# Editing a minibinder against a cyclic nucleotide-binding domain

The target is a cyclic nucleotide-binding domain-containing protein from Chloroflexota, and the chain used here may be just one domain of it. The site has two parts: a hairpin of strands, and a helix at the end of the chain.

Target sequence: MATPQIIEALERCELFSTVDPRGIEEIARLCTVETCGAGDTVTHQGEFSRRVYLIAEGQVAIVRSVNLGGREATMTIEILGRGRGFGCASILCDPCSVTASAVCQKPTTLVSLEGADLRDIMEAHPAMGFKVMERLAQILVNRLRAAYGAMDTFR

The binder is a helical minibinder of 68 residues.

Starting binder: LREKIEKLKEILKSRNAPEVYIEEIEKAENKEELKIIVRFLIFYFYQNNEDDEESLEKLKKELIKLLQ

Backbone model:
């Protein structure tokens, strides 16, 4: 039995924006709810993760630790609010290497599920699975464009 | 170097960049560190795309000119 909080988070999520109510209900049964406080790290750069996270409320910064010639710096590469997700690579990898840490910037409510379980639902429902994968691909293409924009700086 | 840092900080504050970038720029010891930090900043602005692409390209050119 899925709670209204989980259903609402899924309905607002960019990744599942084209999934009908029956699909949302199936995905919701796989979800759990977590909370984190300001400064808490949900996924750590350099570790592995199997979970997809959706922000039901609050704010998460995606940060990378980098070495600047003898000192470490922490760079914020993205700020995510309600309706956004992270760890979506877990749909494709089991487990996935985490390339940037996810740090809650204020009290945050997360809805999460196993990427492999989501993948199983998508494979059982190919039309829905295609729509979800299409959204994921769009997210990844946008990230690639941002990376190229940054790489071309100072050429 | 100090002059470039102060100019960068002004640009970042006017654009509401995350405070971490202002802190890291202040600690920079040479131009190469500034270039690395600015690459991440440009990624951030493209990824958090409230600005149109033309505005982002102008900012990118301004930052490149400042750091050579």
């Amino acid at each position: 039995m899925a709670t209204p909080q989980i259903i609402e988070a899924l309905e607002r999520c960019e990744l599942f924006s084209t999934v009908d109510p029956r699909g949302i209900e199936e995905i919701a049964r796989l979800c759990t709810v977590e909370t984190c406080g300001a400064g808490d790290t949900v996924t750590h750069q350099g570790e592995f993760s199997r979970r997809v996270y959706l922000i039901a409320e609050g704010q998460v910064a995606i940060v990378r630790s980098v070495n600047l010639g003898g000192r470490e710096a922490t760079m914020t590469i993205e700020i995510l609010g309600r309706g956004r997700g992270f760890g979506c690579a877990s749909i494709l990898c089991d487990p996935c290497s985490v390339t940037a840490s996810a740090v809650c910037q204020k009290p945050t409510t997360l809805v999460s599920l196993e990427g492999a379980d989501l993948r199983d639902i998508m494979e059982a429902h190919p039309a829905m699975g295609f729509k979800v994968m299409e959204r994921l691909a769009q997210i990844l293409v946008n990230r690639l464009r941002a990376a190229y924009g940054a790489m071309d700086t100072f050429r | 170097l100090r002059e470039k840092i102060e100019k960068l900080k002004e640009i970042l504050k006017s654009r509401n960049a995350p405070e971490v970038y202002i802190e890291e720029i202040e600690k920079a010891e040479n131009k190469e560190e500034l270039k690395i930090i600015v690459r991440f900043l440009i990624f951030y602005f493209y990824q958090n795309n409230e600005d149109d692409e033309e505005s982002l390209e102008k900012l990118k050119k301004e930052l490149i000119k400042l750091l050579q």

The target's hairpin runs from about Arg64 to Ile79, and the relevant stretch of its helix from Asn142 to Thr153, followed by Phe154. The binder's second helix lies against the hairpin, while its third touches both parts of the site.

Nothing here is measured in a lab: structures and outcomes alike are computed. Each variant is made from, and compared with, the best design so far, which I call the parent sequence.

## Along the target's helix and strand edge

The first variant combines Arg39 to Ile with Tyr44 to Phe, and its predicted binding is better than the starting binder's. Arg39 touches only target Phe154, whereas Ile39 also reaches target Ala150, as does binder Ile42 now. Phe44 keeps the tyrosine's contacts with target Thr76, Ile77 and Glu78 and adds Ile79. Both edits remove polar groups next to largely nonpolar surface, which plausibly helps, but neither can take the credit alone. Both carry forward.

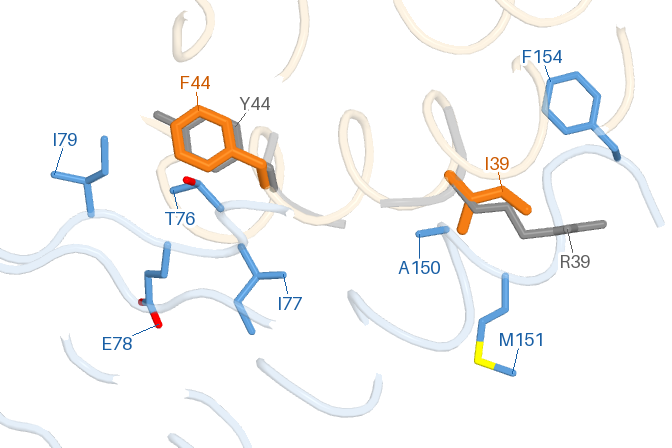
Arg39 to Ile and Tyr44 to Phe near target Thr76 to Ile79, Ala150 and Phe154, with old side chains in gray, new ones in orange and target residues in blue. The close-ups each come from a single predicted structure, whose polar contacts are dashed; only those that persist from model to model count as bonds in the text.

If Pro18 to Thr is applied, binding is expected to go down. Pro18 sits in the loop before the binder's second helix and rests on target Thr76, where threonine makes no lasting contact. Further along, binder Glu24 loses its backbone hydrogen bond to target Arg71, and binder Lys27 leaves that arginine too. The rigid proline may help position the helix that follows, and it stays.

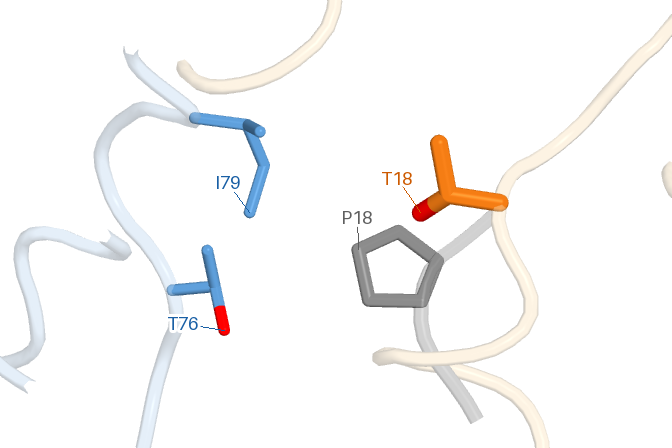
Pro18 to Thr, with target Thr76 and Ile79.

Per the model, Ile39 to Leu probably impairs recognition of the target. Leucine, in the binder's third helix, still touches target Ala150 but loses Phe154. The two side chains are isomers, so shape is the likely issue: isoleucine branches closer to the backbone and spans both target residues. Ile39 is kept.

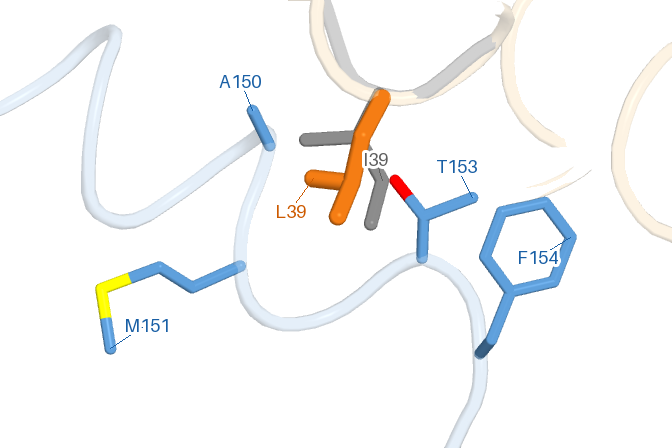
Ile39 to Leu, with target Ala150, Met151, Thr153 and Phe154.

With Val20 to Arg, the binder is predicted to grip the target about the same. Val20, early in the second helix, only grazes target Thr74 and Thr76. Arginine lies against Thr74, and binder Glu24 picks up a hydrogen bond to that residue's backbone. There is evidently room for a long side chain, but the added contacts bring no clear gain, so the parent sequence stands.

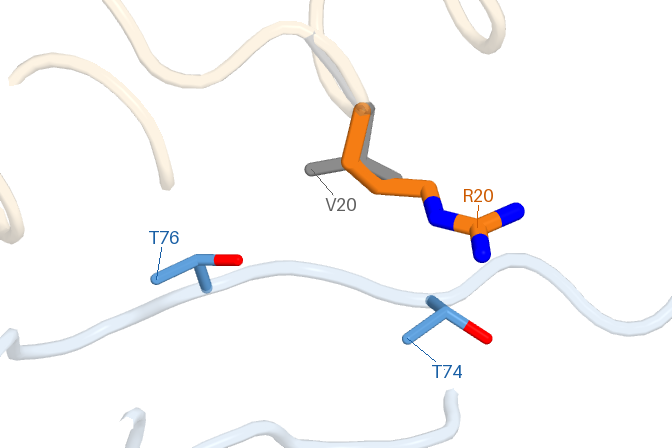
Val20 to Arg, with target Thr74 and Thr76.

## Across the face of the hairpin

In the variant with Ile37 to Gln and Gln47 to Glu, the computed bond with the target is far weaker than in the parent sequence. No reliable bound structure comes out, so I can only reason from the old contacts. Ile37 lies on target Leu68 and Met75, a greasy patch ill suited to an amide. Gln47 lies against target Glu78, where glutamate would put two negative charges together. Either could be responsible, and both edits are dropped.

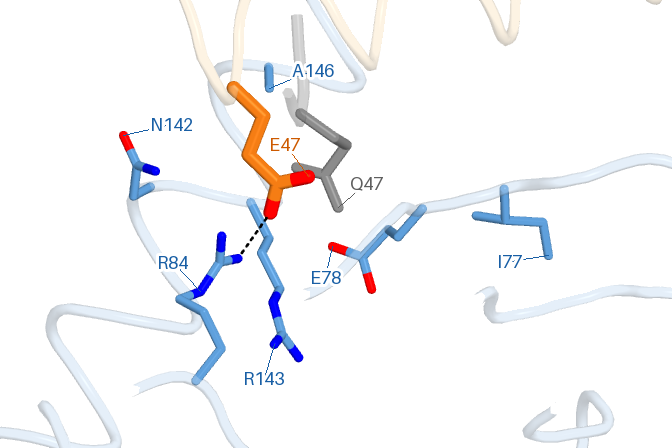
Gln47 to Glu, with target Ile77, Glu78, Arg84 and Arg143 among the residues drawn.

The next variant pairs Glu24 to Arg with Ile42 to Leu, and its predicted binding is far worse. Again the model cannot place the binder with confidence. In the parent sequence, Glu24 forms a salt bridge with target Arg71, so arginine would turn attraction into repulsion. Ile42 fits against target Ala150 and Thr153, and leucine may fit differently. The charge reversal is the more obvious suspect, but this pair cannot prove it. Neither edit is kept.

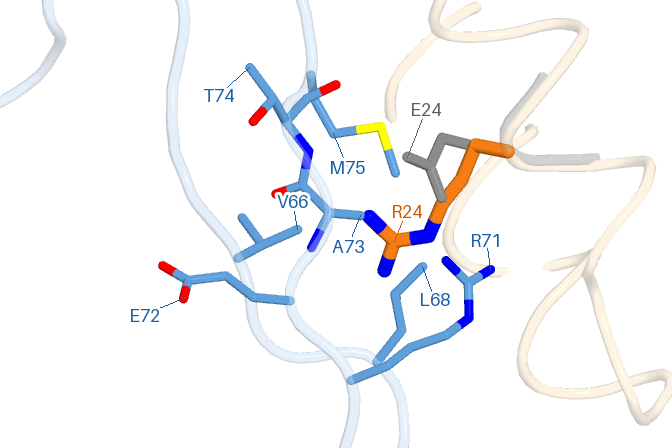
Glu24 to Arg, laid onto the earlier design's pose, with target Arg71, Ala73 and Met75 among the residues drawn.

## Around target Ala146 and the neighboring strand

Apply Tyr46 to Lys, and binding is expected to go up. Both side chains reach from the binder's third helix to target Ala146, and the only other difference is that binder Lys60 loses a hydrogen bond to the backbone of target Gly149. The contacts don't explain the gain, though they do suggest that this spot needs no aromatic ring. Lys46 joins the parent sequence.

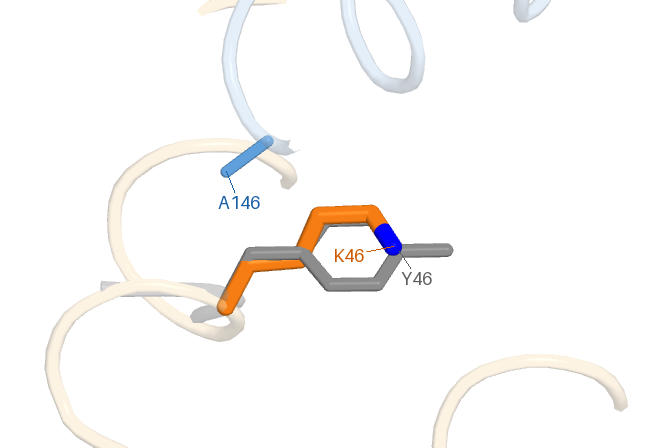
Tyr46 to Lys, with target Ala146.

According to the model, Tyr21 to Phe together with Phe44 to Arg probably impairs recognition severely. There is no trustworthy complex to inspect. Tyr21 normally lies on target Met75 and Thr76 and hydrogen bonds to the Thr76 backbone, and phenylalanine lacks its hydroxyl. Arg44 would replace a flat ring on target Thr76 to Ile79 with a flexible, charged chain. The damage cannot be divided between the edits, and both are discarded.

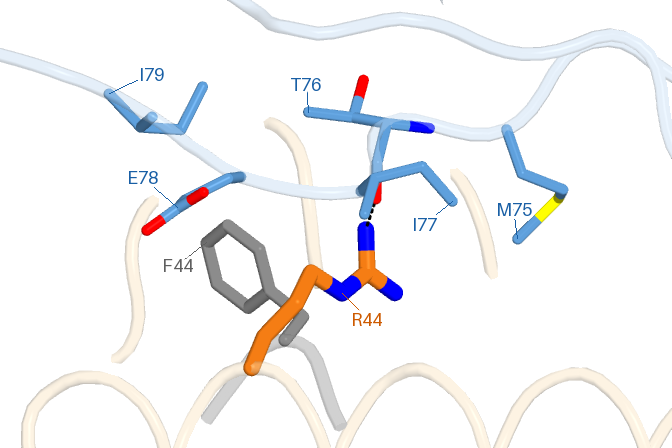
Phe44 to Arg, with target Met75 through Ile79.

## From the hairpin's tip to its base

With Ile36 to Val, the modelled grip on the target is about the same. Valine is one carbon shorter but still touches target Leu68 near the hairpin's tip, so a smaller branched side chain seems sufficient. The parent sequence keeps Ile36.

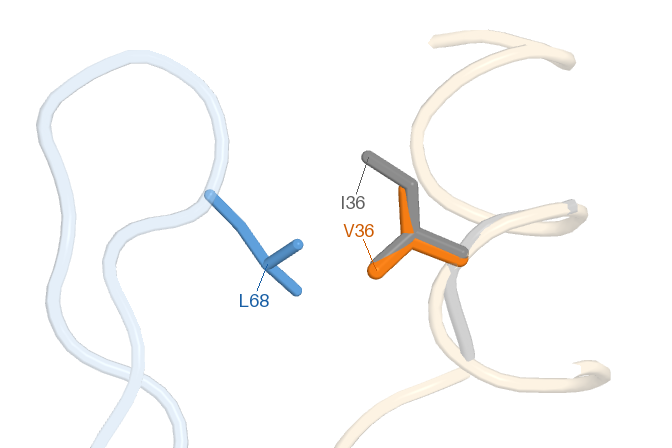
Ile36 to Val, with target Leu68.

In the variant with Phe43 to Met and Phe44 to Tyr, the predicted bond is weaker than in the parent sequence. Phe43 bridges the two parts of the site, touching target Ile77 on the strand and Arg143, Ala146 and Ala147 on the helix. Methionine keeps Ile77 and Ala147 and gains Ala150, but gives up Arg143 and Ala146. Tyr44 touches the same residues as Phe44. The contacts point toward position 43, although a cost from the added hydroxyl at 44 remains possible. Both phenylalanines stay.

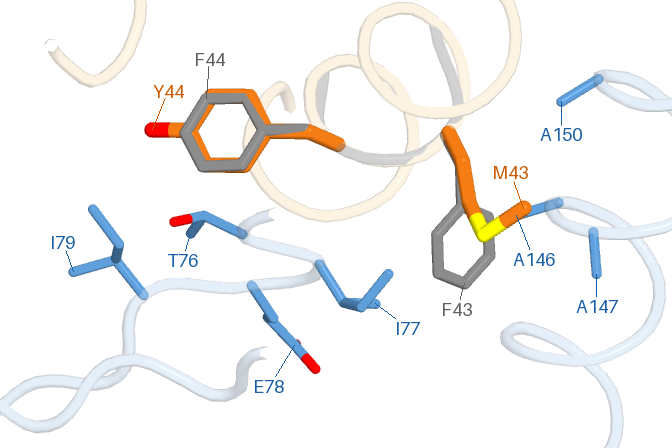
Phe43 to Met and Phe44 to Tyr, with target Thr76 to Ile79, Ala146, Ala147 and Ala150.

Lys27 to Glu combined with Phe44 to Glu is judged far worse in predicted binding, and yields no dependable bound arrangement. Lys27 sits close to the like-charged target Arg71, so glutamate looks reasonable there on paper. Glu44, however, would remove the ring from the strand and bring a negative charge near target Glu78. I suspect that edit, which leaves the merit of Glu27 alone unknown. Neither carries forward.

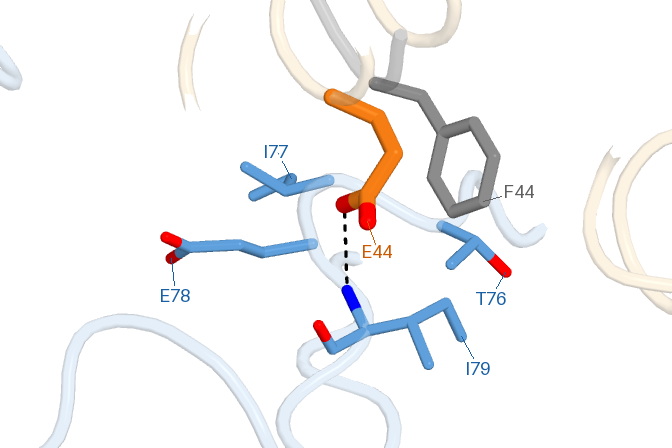
Phe44 to Glu, with target Thr76, Ile77, Glu78 and Ile79.

## The strand from target Thr74 to Ile79

If Val20 to Asp is applied, the model expects binding to go up. In the current parent sequence, valine simply leans on target Thr74. Aspartate instead lies against target Met75 and Thr76 and hydrogen bonds to both the backbone and the side chain of Thr76. An exposed strand edge offers unpaired polar groups, and a short carboxylate seems well placed to accept bonds from them. That would also explain why neither valine nor the long arginine does as well. Asp20 is carried forward.

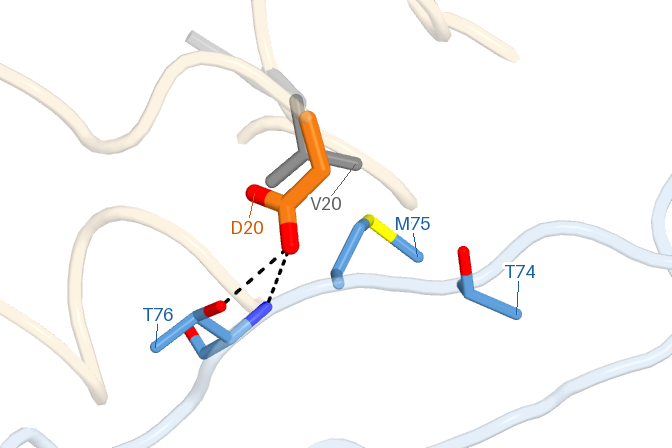
Val20 to Asp, with target Thr74, Met75 and Thr76.

Per the model, Gln47 to Leu probably weakens recognition of the target. Leucine keeps the contact with target Glu78 and adds Arg143 and Ala146, while binder Lys27 and Phe40 lose touch with target Arg71 and Arg64, respectively. Touching more residues does not help here, perhaps because a neutral amide suits these charged neighbors better than a hydrocarbon does. Gln47 stays.

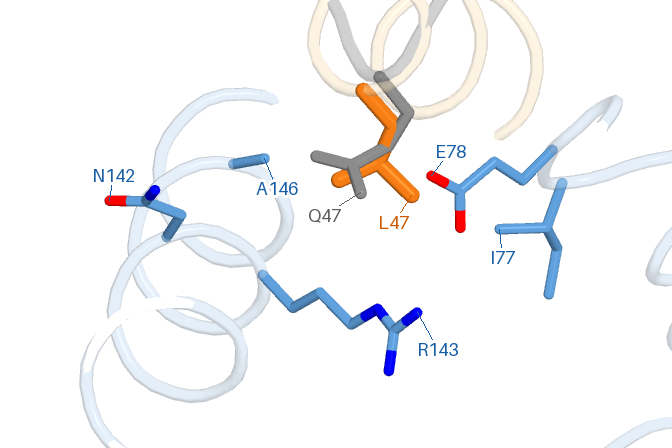
Gln47 to Leu, with target Ile77, Glu78, Asn142, Arg143 and Ala146.

With Phe44 to Ile, the binder is predicted to grip the target far worse. Isoleucine still meets target Thr76, Ile77 and Glu78 but falls short of Ile79. Binder Asn48 and Glu24 also lose their hydrogen bonds to the backbones of target Ile79 and Thr74. Since this edit is made alone, it shows that being hydrophobic is not enough at position 44. A broad ring probably helps seat the binder along the whole strand, consistent with the poor showing of the variants carrying Arg44 or Glu44. Phe44 is retained.

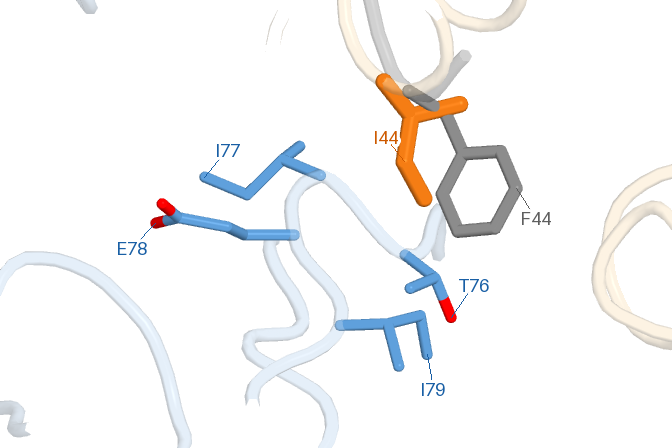
Phe44 to Ile, with target Thr76, Ile77, Glu78 and Ile79.

## Target Phe154 and the helix leading to it

In the Val38 to Thr variant, the computed bond with the target is as strong as in the parent sequence. Valine rests against target Phe154, while the similarly shaped but more polar threonine only brushes it. That contact appears dispensable, perhaps because binder Ile39, Ile64 and Leu67 also surround the ring. The parent sequence is unchanged.

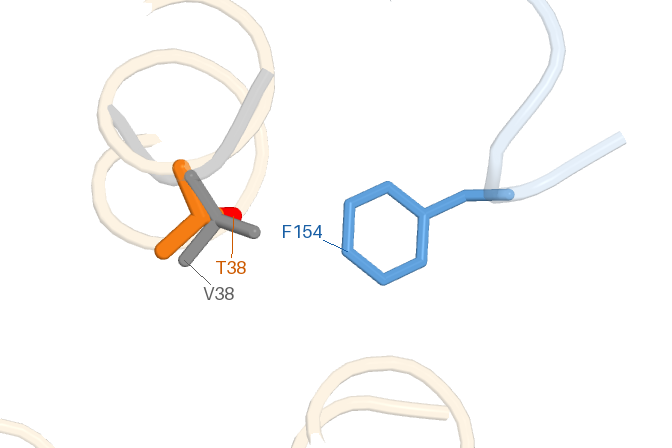
Val38 to Thr, with target Phe154.

Val38 to Thr plus Phe43 to Leu gives worse predicted binding than the parent sequence. Thr38 again just skims target Phe154, and since that edit is neutral alone, Leu43 is the likely cause. It keeps target Ile77 and Ala146 but loses Arg143 and Ala147. Like methionine, leucine seems to cover only part of the surface the ring covers. Both edits are set aside.

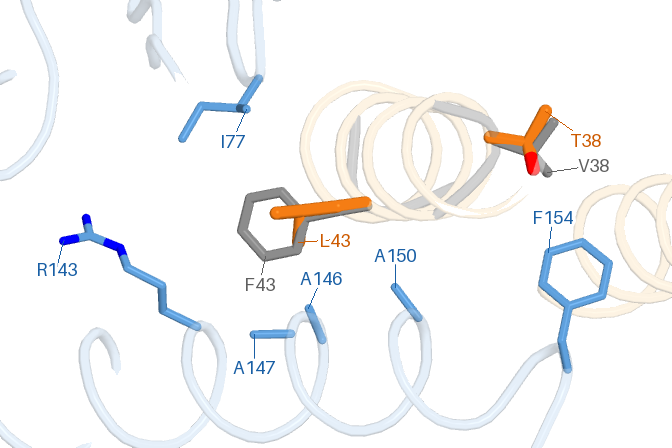
Phe43 to Leu and Val38 to Thr, with target Ile77, Arg143, Ala146, Ala147, Ala150 and Phe154.

## Either side of the hairpin

Apply Tyr21 to Met, and binding is expected to go down. Methionine still lies on target Met75 and Thr76, but the hydrogen bond to the Thr76 backbone is gone. Neighboring binder Asp20 also loses its packing on those residues and its own bond to that backbone. Tyrosine thus appears both to bind the strand and to steady Asp20, and it remains in place.

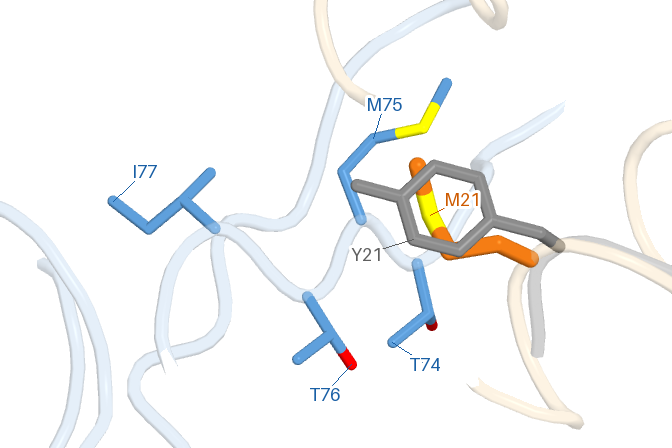
Tyr21 to Met, with target Thr74, Met75, Thr76 and Ile77.

By the model's estimate, Ala28 to Ser probably leaves recognition intact. This position is in the loop after the binder's second helix, and either residue makes only glancing contact with target Arg71. The new hydroxyl finds no partner on the target, and Ala28 stays.

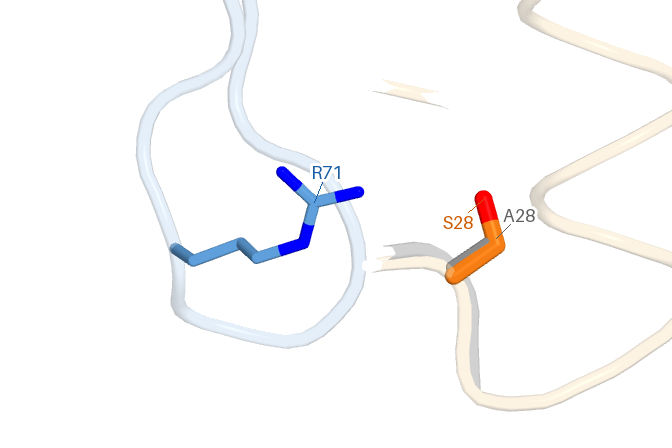
Ala28 to Ser, with target Arg71.

With Phe43 to Asp, the predicted grip on the target is worse. Aspartate makes a hydrogen bond to the backbone of target Ala147 but gives up all of the ring's packing, on both strand and helix. That bond apparently cannot repay the lost nonpolar contact, so Phe43 is kept.

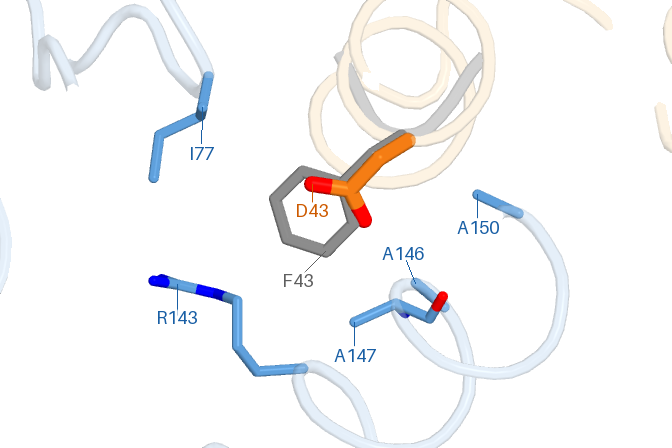
Phe43 to Asp, with target Ile77, Arg143, Ala146, Ala147 and Ala150.

## The interface as a whole

The best design carries Val20 to Asp, Arg39 to Ile, Tyr44 to Phe and Tyr46 to Lys. Its predicted binding is far better than the starting binder's, and its modelled interface is confident.

Final binder: LREKIEKLKEILKSRNAPEDYIEEIEKAENKEELKIIVIFLIFFFKQNNEDDEESLEKLKKELIKLLQ

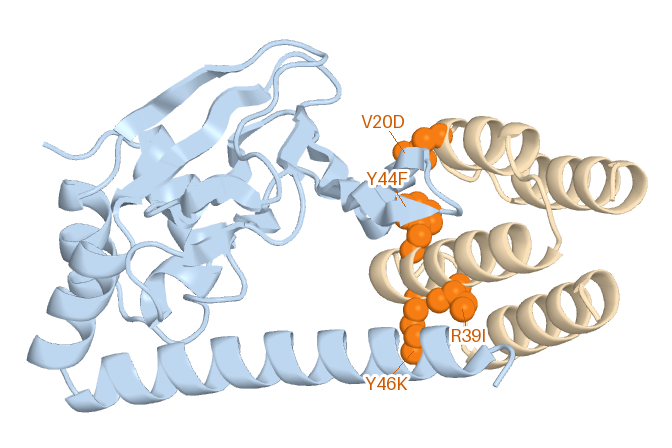
The final complex, with the target in pale blue, the binder in pale orange and the side chains that differ from the start as orange spheres.

The predictions favor an aromatic core on the binder's third helix: Phe44 along target Thr76 to Ile79, and Phe43 between target Ile77 and the helix. Binder Phe40 covers target Val66 and Met75 beside them, though it is never varied. On the target's helix, isoleucine is preferred to leucine at binder position 39, against Ala150 and Phe154, and lysine to tyrosine at position 46, for reasons that remain unclear.

At the strand edge, the predictions favor hydrogen bonding to target Thr76 from binder Asp20 and Tyr21, with Pro18 just ahead of them, and glutamine at binder position 47 beside target Glu78. Binder Glu24 opposite target Arg71, Ile37 on target Leu68 and Met75, and Ile42 on the target's helix also look worth keeping, though that evidence comes only from paired edits. Binder positions 28, 36 and 38 tolerate the conservative edits tried.

The changes the predictions disfavor are losing the ring at binder position 43 or 44, giving up the hydrogen bonds to target Thr76, putting a greasy side chain at binder position 47 and, more tentatively, adding a like charge next to target Arg71 or Glu78.